# Nanobody variants against a TRASH domain-containing protein

The target is a TRASH domain-containing protein from Actinomycetes.

Target sequence: MLLIEIAHPEDTLDDNDHQVLSNSIVDLFLAPDGHAEETDQRARTTTHIAFRELRNWRTGHGTPPKDAAPPMILTVTVPEAWRAEAGRTFIGLLRTAVQRLDTARDWKRERGTLWVRVDGVPDGDIGLDGRPATSEDVLDFLTEDFRAAQASGTTTPAPEGKLIDPVCGMTVADRGNAVTIVHNGVRLGFCAHGCRNSYAQRHGIPVPGDDPRSATTPRSSRSSTNTPS

Starting nanobody, numbered sequentially rather than by an antibody scheme: QVQLVESGGGVVQPGRSLRLSCAASGFTSRYYVDGWYRQAPGKQRELVASIESGSGDTNYADSVKGRFTISRDNSKNTMYLQMNSLKPEDTAVYYCARKQIHPGIGGEGPRYWGQGTQVTVSS

Predicted complex (target, then binder):
Amino acid sequence: MLLIEIAHPEDTLDDNDHQVLSNSIVDLFLAPDGHAEETDQRARTTTHIAFRELRNWRTGHGTPPKDAAPPMILTVTVPEAWRAEAGRTFIGLLRTAVQRLDTARDWKRERGTLWVRVDGVPDGDIGLDGRPATSEDVLDFLTEDFRAAQASGTTTPAPEGKLIDPVCGMTVADRGNAVTIVHNGVRLGFCAHGCRNSYAQRHGIPVPGDDPRSATTPRSSRSSTNTPS
Amino acid sequence: QVQLVESGGGVVQPGRSLRLSCAASGFTSRYYVDGWYRQAPGKQRELVASIESGSGDTNYADSVKGRFTISRDNSKNTMYLQMNSLKPEDTAVYYCARKQIHPGIGGEGPRYWGQGTQVTVSS
């Protein structure tokens, strides 16, 4: 689930600008990168991009200049689990999409005119087709067609030296992947603990606690010299 | 087959500099977060610095901010950690890591580790 809303002043972006921006977001967020085709298609289905063209837009300086890149407020709404793990990446990808638009329009964007908010929705507060859902329910919806194809024996074999995550269809490395299970004598690899846990629960496999060597990650500070271009 | 290979570790005196390199091969993901981690004897592994593939955004641990710089050379599929003004507290095994990002289906993908390179700062 990716719900993206783009607010800007009315009459500051045209239909071509909207298409450039939405195509850039789709390219940046949804390009094929190792998932099963069925999973990629479901991810496209659960991605929504909409524009809010707002009248009477004011800043603390009054009406924005018409001859400059317009102010924009982007909101991306995801399950809280996705926000917690990748929220910084979402901010960076949305900035990149706006930079592509600004380049296409030959705009030099003023600082403080682009805002991105990442909203995480708690488990049970996601409405999936009108039913309360968790982030795991969203993952199950995304992976349903792949899992059905795998159960019928119609999936593509893994490339040499690779494993296929049986939940999401992602190709993962056979070596160096710490997220594995042995089930019925077969070694299975997963893209993340979420996929492993979903598989284990579905098959009644006990899963020990997470990695006992878990690194304590210090709170990262943003570099004060990191300026977007 | 995916690989991350560190180089550039060594023994140096306090106040000196080192540059670590991490060569990546076999990865096909378009989006990832590259990072340097370190583990001193008897301590947990900690993040030192990270860089995002798409945006180039960097982050640093407070203990290294202003002294260490992470960078990438996309033409060589290599990331670097420039470590200036080294202190004895920087003594550790340094690991490069790559976390693949899959923003359409949950954001995080698998994380891969290098074998590590020793950095020793002593007088």

All structures and effects on binding are computed predictions, not laboratory measurements.

## E52I and I105F

Combining E52I in CDR2 with I105F in CDR3 greatly reduces predicted binding. In the parent, binder E52 hydrogen-bonds to target T89, and binder I105 rests against target H35, T39 and L142. The variant cannot be placed reliably. Isoleucine cannot keep the hydrogen bond, and phenylalanine may be too bulky, so either change could be responsible.

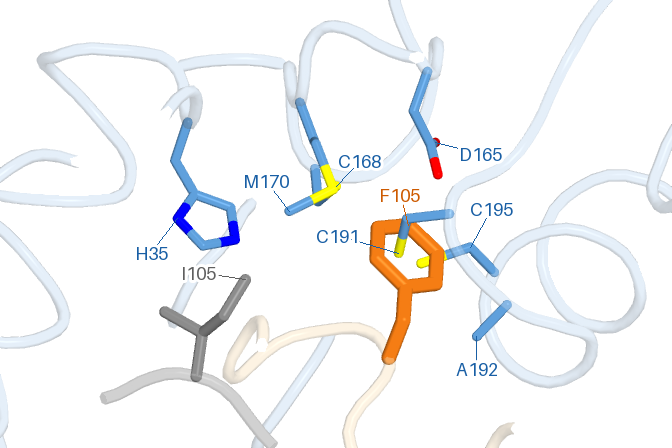
I105F overlaid on the parent's pose, with the old side chain gray, the new one orange and target residues, including H35, C168 and M170, blue. Dashes in these pictures mark polar contacts in a single prediction; the text follows the consensus of the predictions, so the two can differ.

## R30Y and S55R

With R30Y in CDR1 and S55R in CDR2, the nanobody is a much poorer predicted binder and has no dependable pose. Tyrosine cannot reproduce the salt bridge from binder R30 to target D27. Binder S55 lies against target G92, where a long, positive arginine may fit badly near target R95.

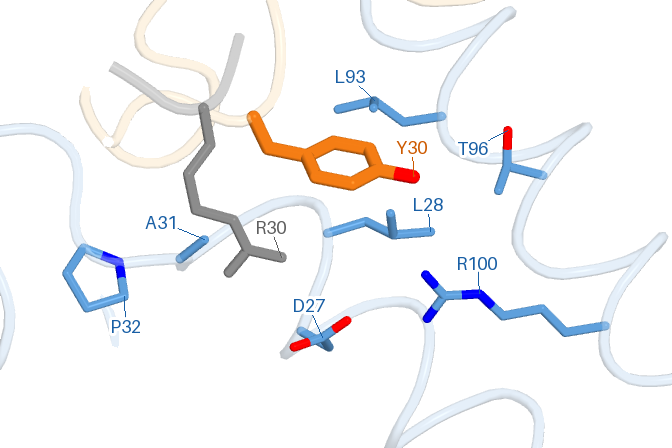
R30Y with target D27, L28, A31 and P32.

## I101A and G109A

The CDR3 pair I101A and G109A underperforms severely in silico, leaving the binding mode uncertain. In the parent, binder I101 contacts target T89, while binder G109 only grazes target C191. Lost hydrophobic packing or reduced loop flexibility could explain the result.

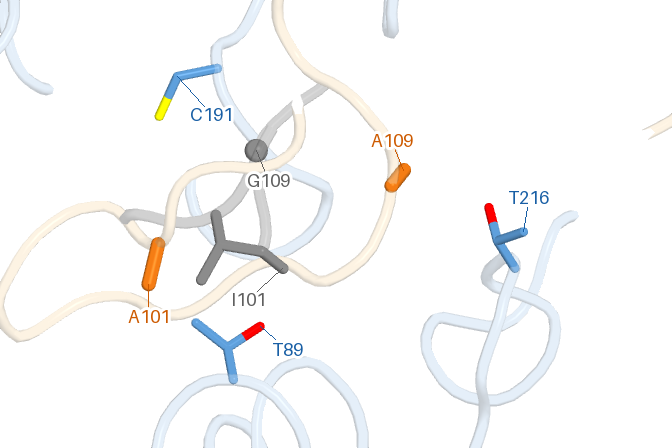
I101A and G109A with target T89, C191 and T216.

## Y31G and R111N

Predicted binding falls sharply with Y31G in CDR1 and R111N in CDR3, and no reliable complex emerges. The parent's Y31 ring covers target L28 and L93, whereas its R111 merely brushes target G176. Uncovering the leucines seems the likelier cause. The starting design remains the parent.

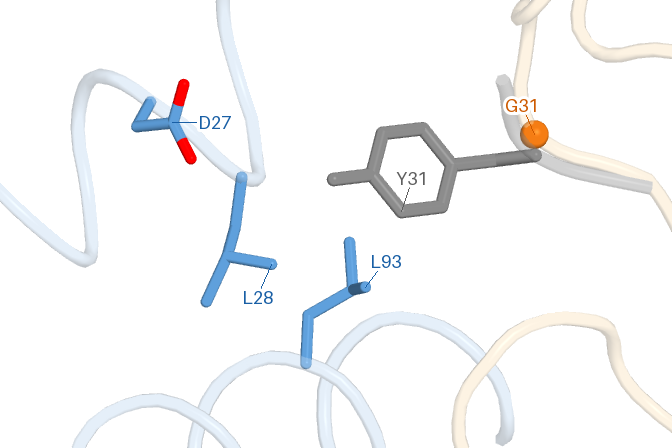
Y31G overlaid on the parent's pose, with target D27, L28 and L93.

## E108F and Y112F

The variant carrying E108F and Y112F, both in CDR3, is a far better predicted binder and becomes the parent. Binder E108 sits close to the likewise negative target E85. Phenylalanine removes that charge and packs against target W82, E85, A86 and F90, plausibly a better match for this partly aromatic patch.

Binder position 112 loses its hydrogen bond to the backbone of target A173 and contacts target N177 instead. The pose also moves, bringing binder framework residue Q1 against target R175. The effects of the two changes cannot be separated.

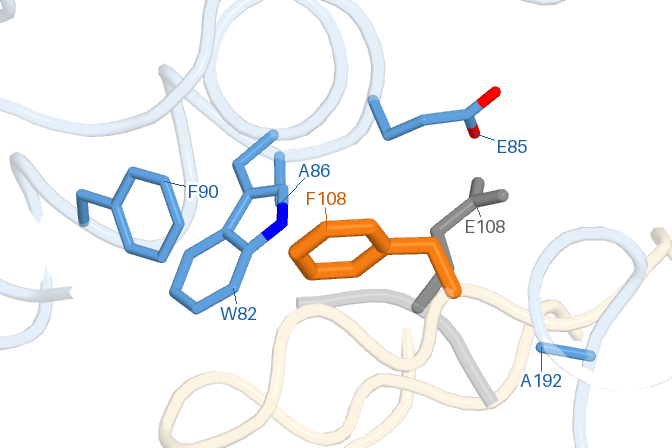
E108F with target W82, E85, A86 and F90.

## S55Y and P103V

Together, S55Y in CDR2 and P103V in CDR3 strongly reduce predicted binding, and the variant is dropped. Binder position 55 moves from target G92 to R95 and Q99. Binder V103 keeps proline's contacts with target F29 and F90, exchanges L93 for L2, and adds a backbone hydrogen bond to F29.

The nanobody shifts, and despite new contacts elsewhere, its R30 loses a hydrogen bond to target D27 and its packing against A31. The bulky tyrosine may be displacing it.

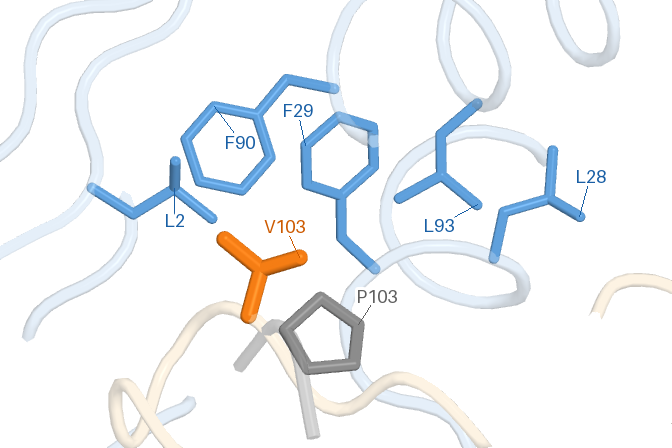
P103V with target L2, F29, F90 and L93.

## K99Q and Q100Y

Changing adjacent CDR3 residues through K99Q and Q100Y yields a much poorer predicted binder, so the parent stays. Its K99 forms a salt bridge with target E85 and hydrogen-bonds to that residue's backbone, while its Q100 has no stable partner. The variant lacks a trustworthy pose. Loss of the charge pair is a reasonable explanation, although tyrosine could also disturb the loop.

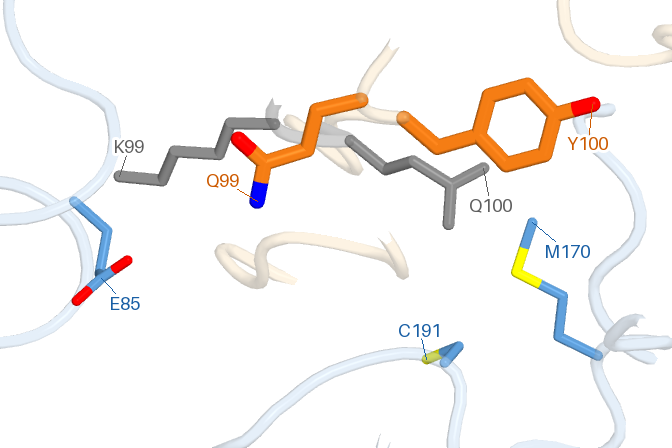
K99Q and Q100Y with target E85, M170 and C191.

## S55P and P110S

Predicted binding is essentially unchanged by S55P in CDR2 and P110S in CDR3, and neither is kept. Binder P55 maintains the contact with target G92 and adds a backbone hydrogen bond to R95. At binder position 110, packing against target V179 fades to glancing contact. Elsewhere, binder I105 gains target L142, and binder R30 loses its salt bridge to target D27. These gains and losses may cancel.

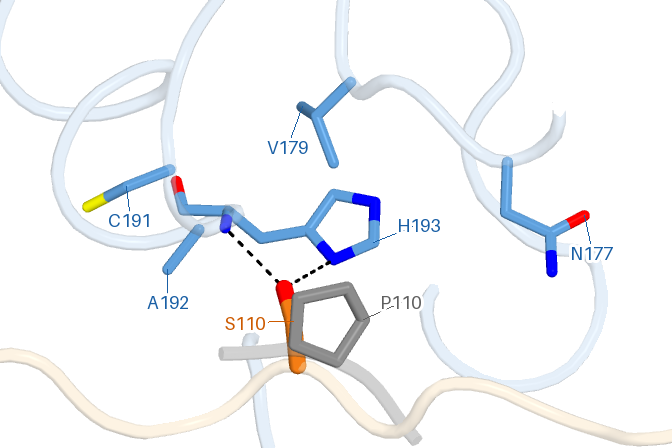
P110S with target V179, A192 and H193.

## P103V and R111I

The CDR3 combination of P103V and R111I outperforms the parent in silico and replaces it. Binder V103 occupies the same hydrophobic patch as proline, formed by target F29, F90 and L93. Binder position 111 has no persistent contact before or after, and the only addition is binder I105 against target L142, so the contacts explain little.

Because P103V appears here too, S55Y is the likelier source of the earlier loss.

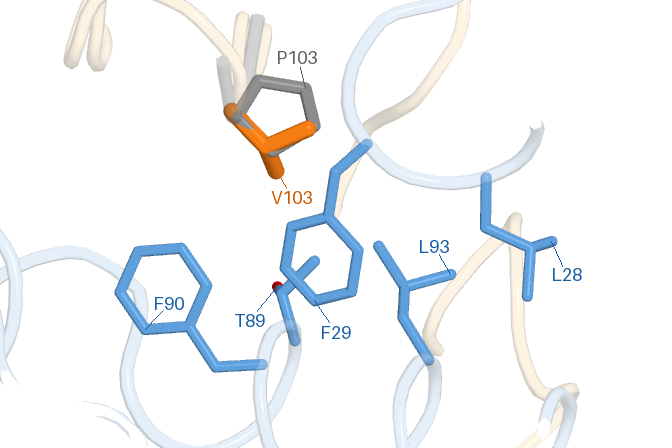
P103V with target F29, T89, F90 and L93.

## V103W and F108K

Introducing V103W and F108K into CDR3 reduces predicted binding steeply, and both are discarded. Binder position 103 leaves target F29, F90 and L93 for W82. Binder K108 retains only target E85, giving up phenylalanine's contacts with W82, A86 and F90. In the altered pose, binder P110 also separates from target V179. Tryptophan may be too large for the valine's site, and a positive charge beside target E85 evidently does not rescue the variant.

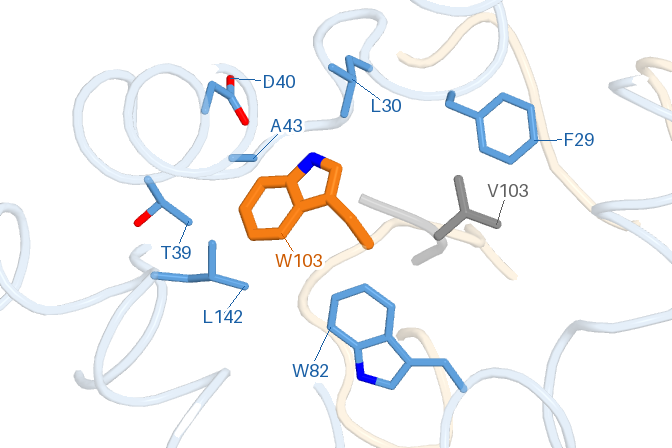
V103W with target F29, L30 and W82.

## R30S and I105L

A variant with R30S in CDR1 and I105L in CDR3 is a far poorer predicted binder and is not retained. The parent's R30 forms a salt bridge with target D27 and hydrogen bonds with D27, L28 and D33. Serine reaches only the backbone of target P32.

Binder L105 keeps target H35 and L142 and adds T39 and L139, but the nanobody moves and its H102 loses a hydrogen bond to target D33. Dismantling the arginine's network probably outweighs the extra packing.

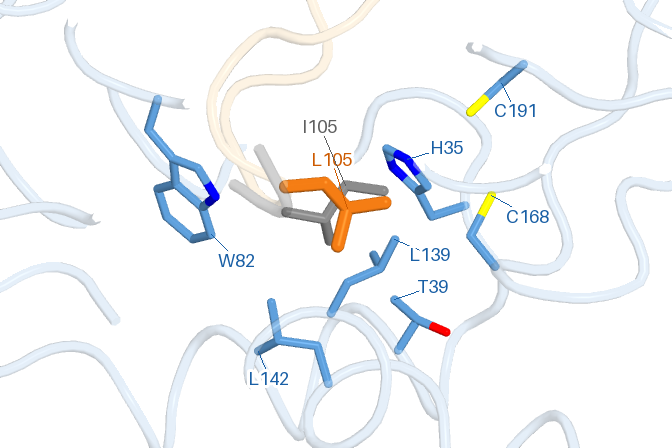
I105L with target H35, T39, L139 and L142.

## R30D and G104W

R30D in CDR1, paired with G104W in CDR3, underperforms the parent by a wide margin in silico and is set aside. No convincing pose results. Aspartate would put a negative charge near target D27. Binder G104 lightly touches target F29, L30, A43, W82 and L142, in a space that may be too tight for tryptophan.

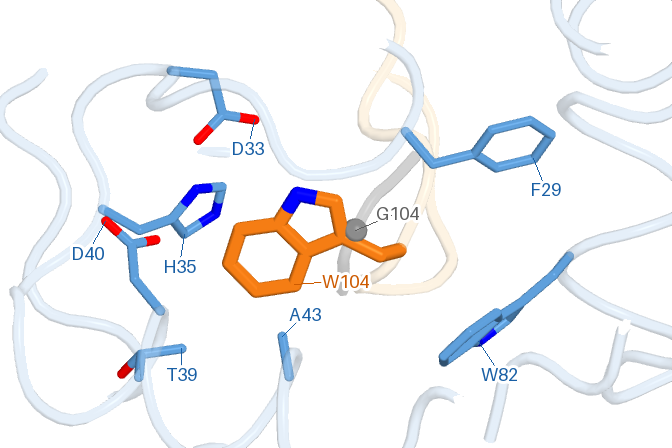
G104W with target F29, D33, A43 and W82.

## G104P and I111L

The CDR3 changes G104P and I111L leave predicted binding about the same, and the parent stands. Binder P104 replaces glycine's light contacts with packing against target L30 and D33, and binder position 111, previously unengaged, reaches target P228. Possibly offsetting this, binder I101 and V103 lose target T89 and L93, respectively.

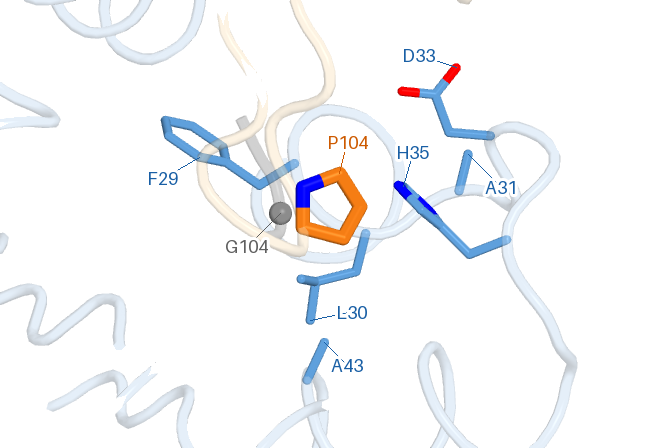
G104P with target F29, L30 and D33.

## G104A and G107Q

Predicted binding improves with G104A and G107Q in CDR3, and both are carried forward. Binder A104 makes the same light contacts as glycine. Whereas binder G107 only skims target A192, glutamine packs against target L139, C191, A192, G194 and C195 and hydrogen-bonds to the C195 backbone. Filling this space plausibly outweighs the lost contact between binder F108 and target F90, although no variant isolates G107Q.

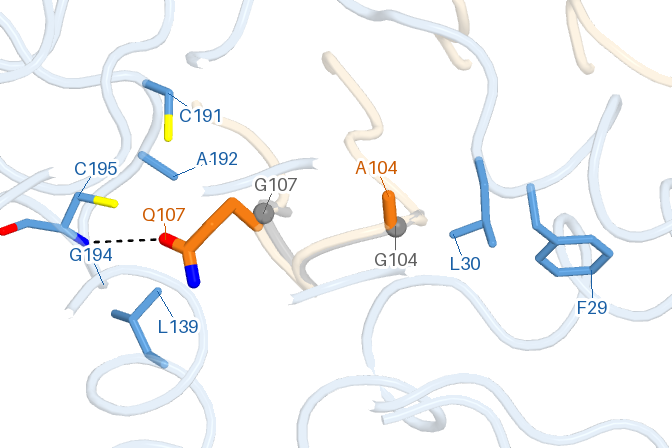
G107Q and G104A with target F29, L30, L139, C191 and C195.

## E52F and I105L

With E52F in CDR2 and I105L in CDR3, the variant roughly matches the parent in silico and is not adopted. Binder F52 loses the hydrogen bond to target T89 but packs against both T89 and L93. Binder position 105 exchanges target L142 and C168 for H35 and T39. These look like even trades, and the tolerance of I105L here points to R30S as the main liability in their earlier pairing.

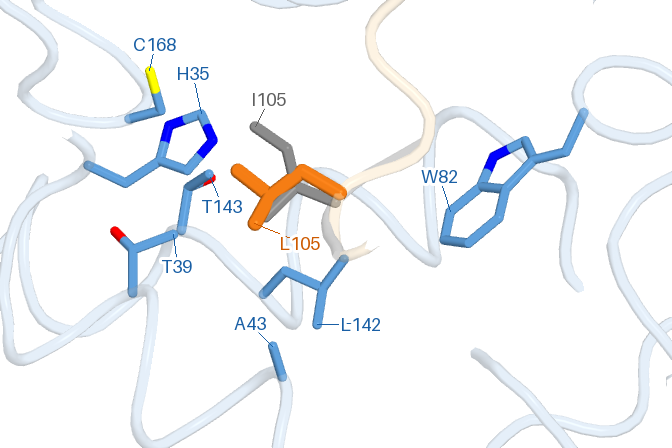
I105L with target H35, T39, L142 and C168.

## The resulting design and the target's preferences

The best design carries P103V, G104A, G107Q, E108F, R111I and Y112F. It is a far better predicted binder than the starting nanobody, with a confidently modelled interface.

Final sequence: QVQLVESGGGVVQPGRSLRLSCAASGFTSRYYVDGWYRQAPGKQRELVASIESGSGDTNYADSVKGRFTISRDNSKNTMYLQMNSLKPEDTAVYYCARKQIHVAIGQFGPIFWGQGTQVTVSS

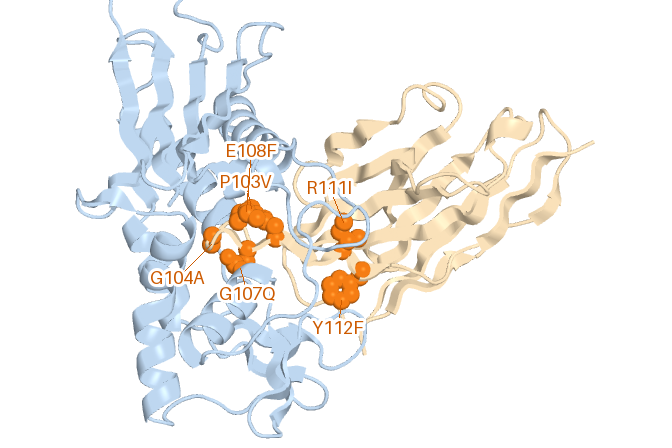
The final complex, with the target pale blue, the binder pale orange and side chains that differ from the start as orange spheres.

The predictions favor a largely hydrophobic CDR3 surface: valine at 103 against target F29, F90 and L93, isoleucine or leucine at 105, and phenylalanine at 108 beside target W82 and A86. Binder position 104 suits a small residue, while glutamine at 107 offers packing and a hydrogen bond around target C195. Because changes come in pairs, these individual preferences are inferences.

Around that core, the favored design keeps binder Y31 on target L28 and L93, binder I101 on target T89, and binder H102 hydrogen-bonded to target D33. Binder R30, D57 and K99 pair with the opposite charges of target D27, R95 and E85, respectively. On the binder, the predictions argue against bulky residues at 55 and 104, tryptophan at 103, a charge at 108, and removal of the long or aromatic side chains at 30, 31, 99 and 101.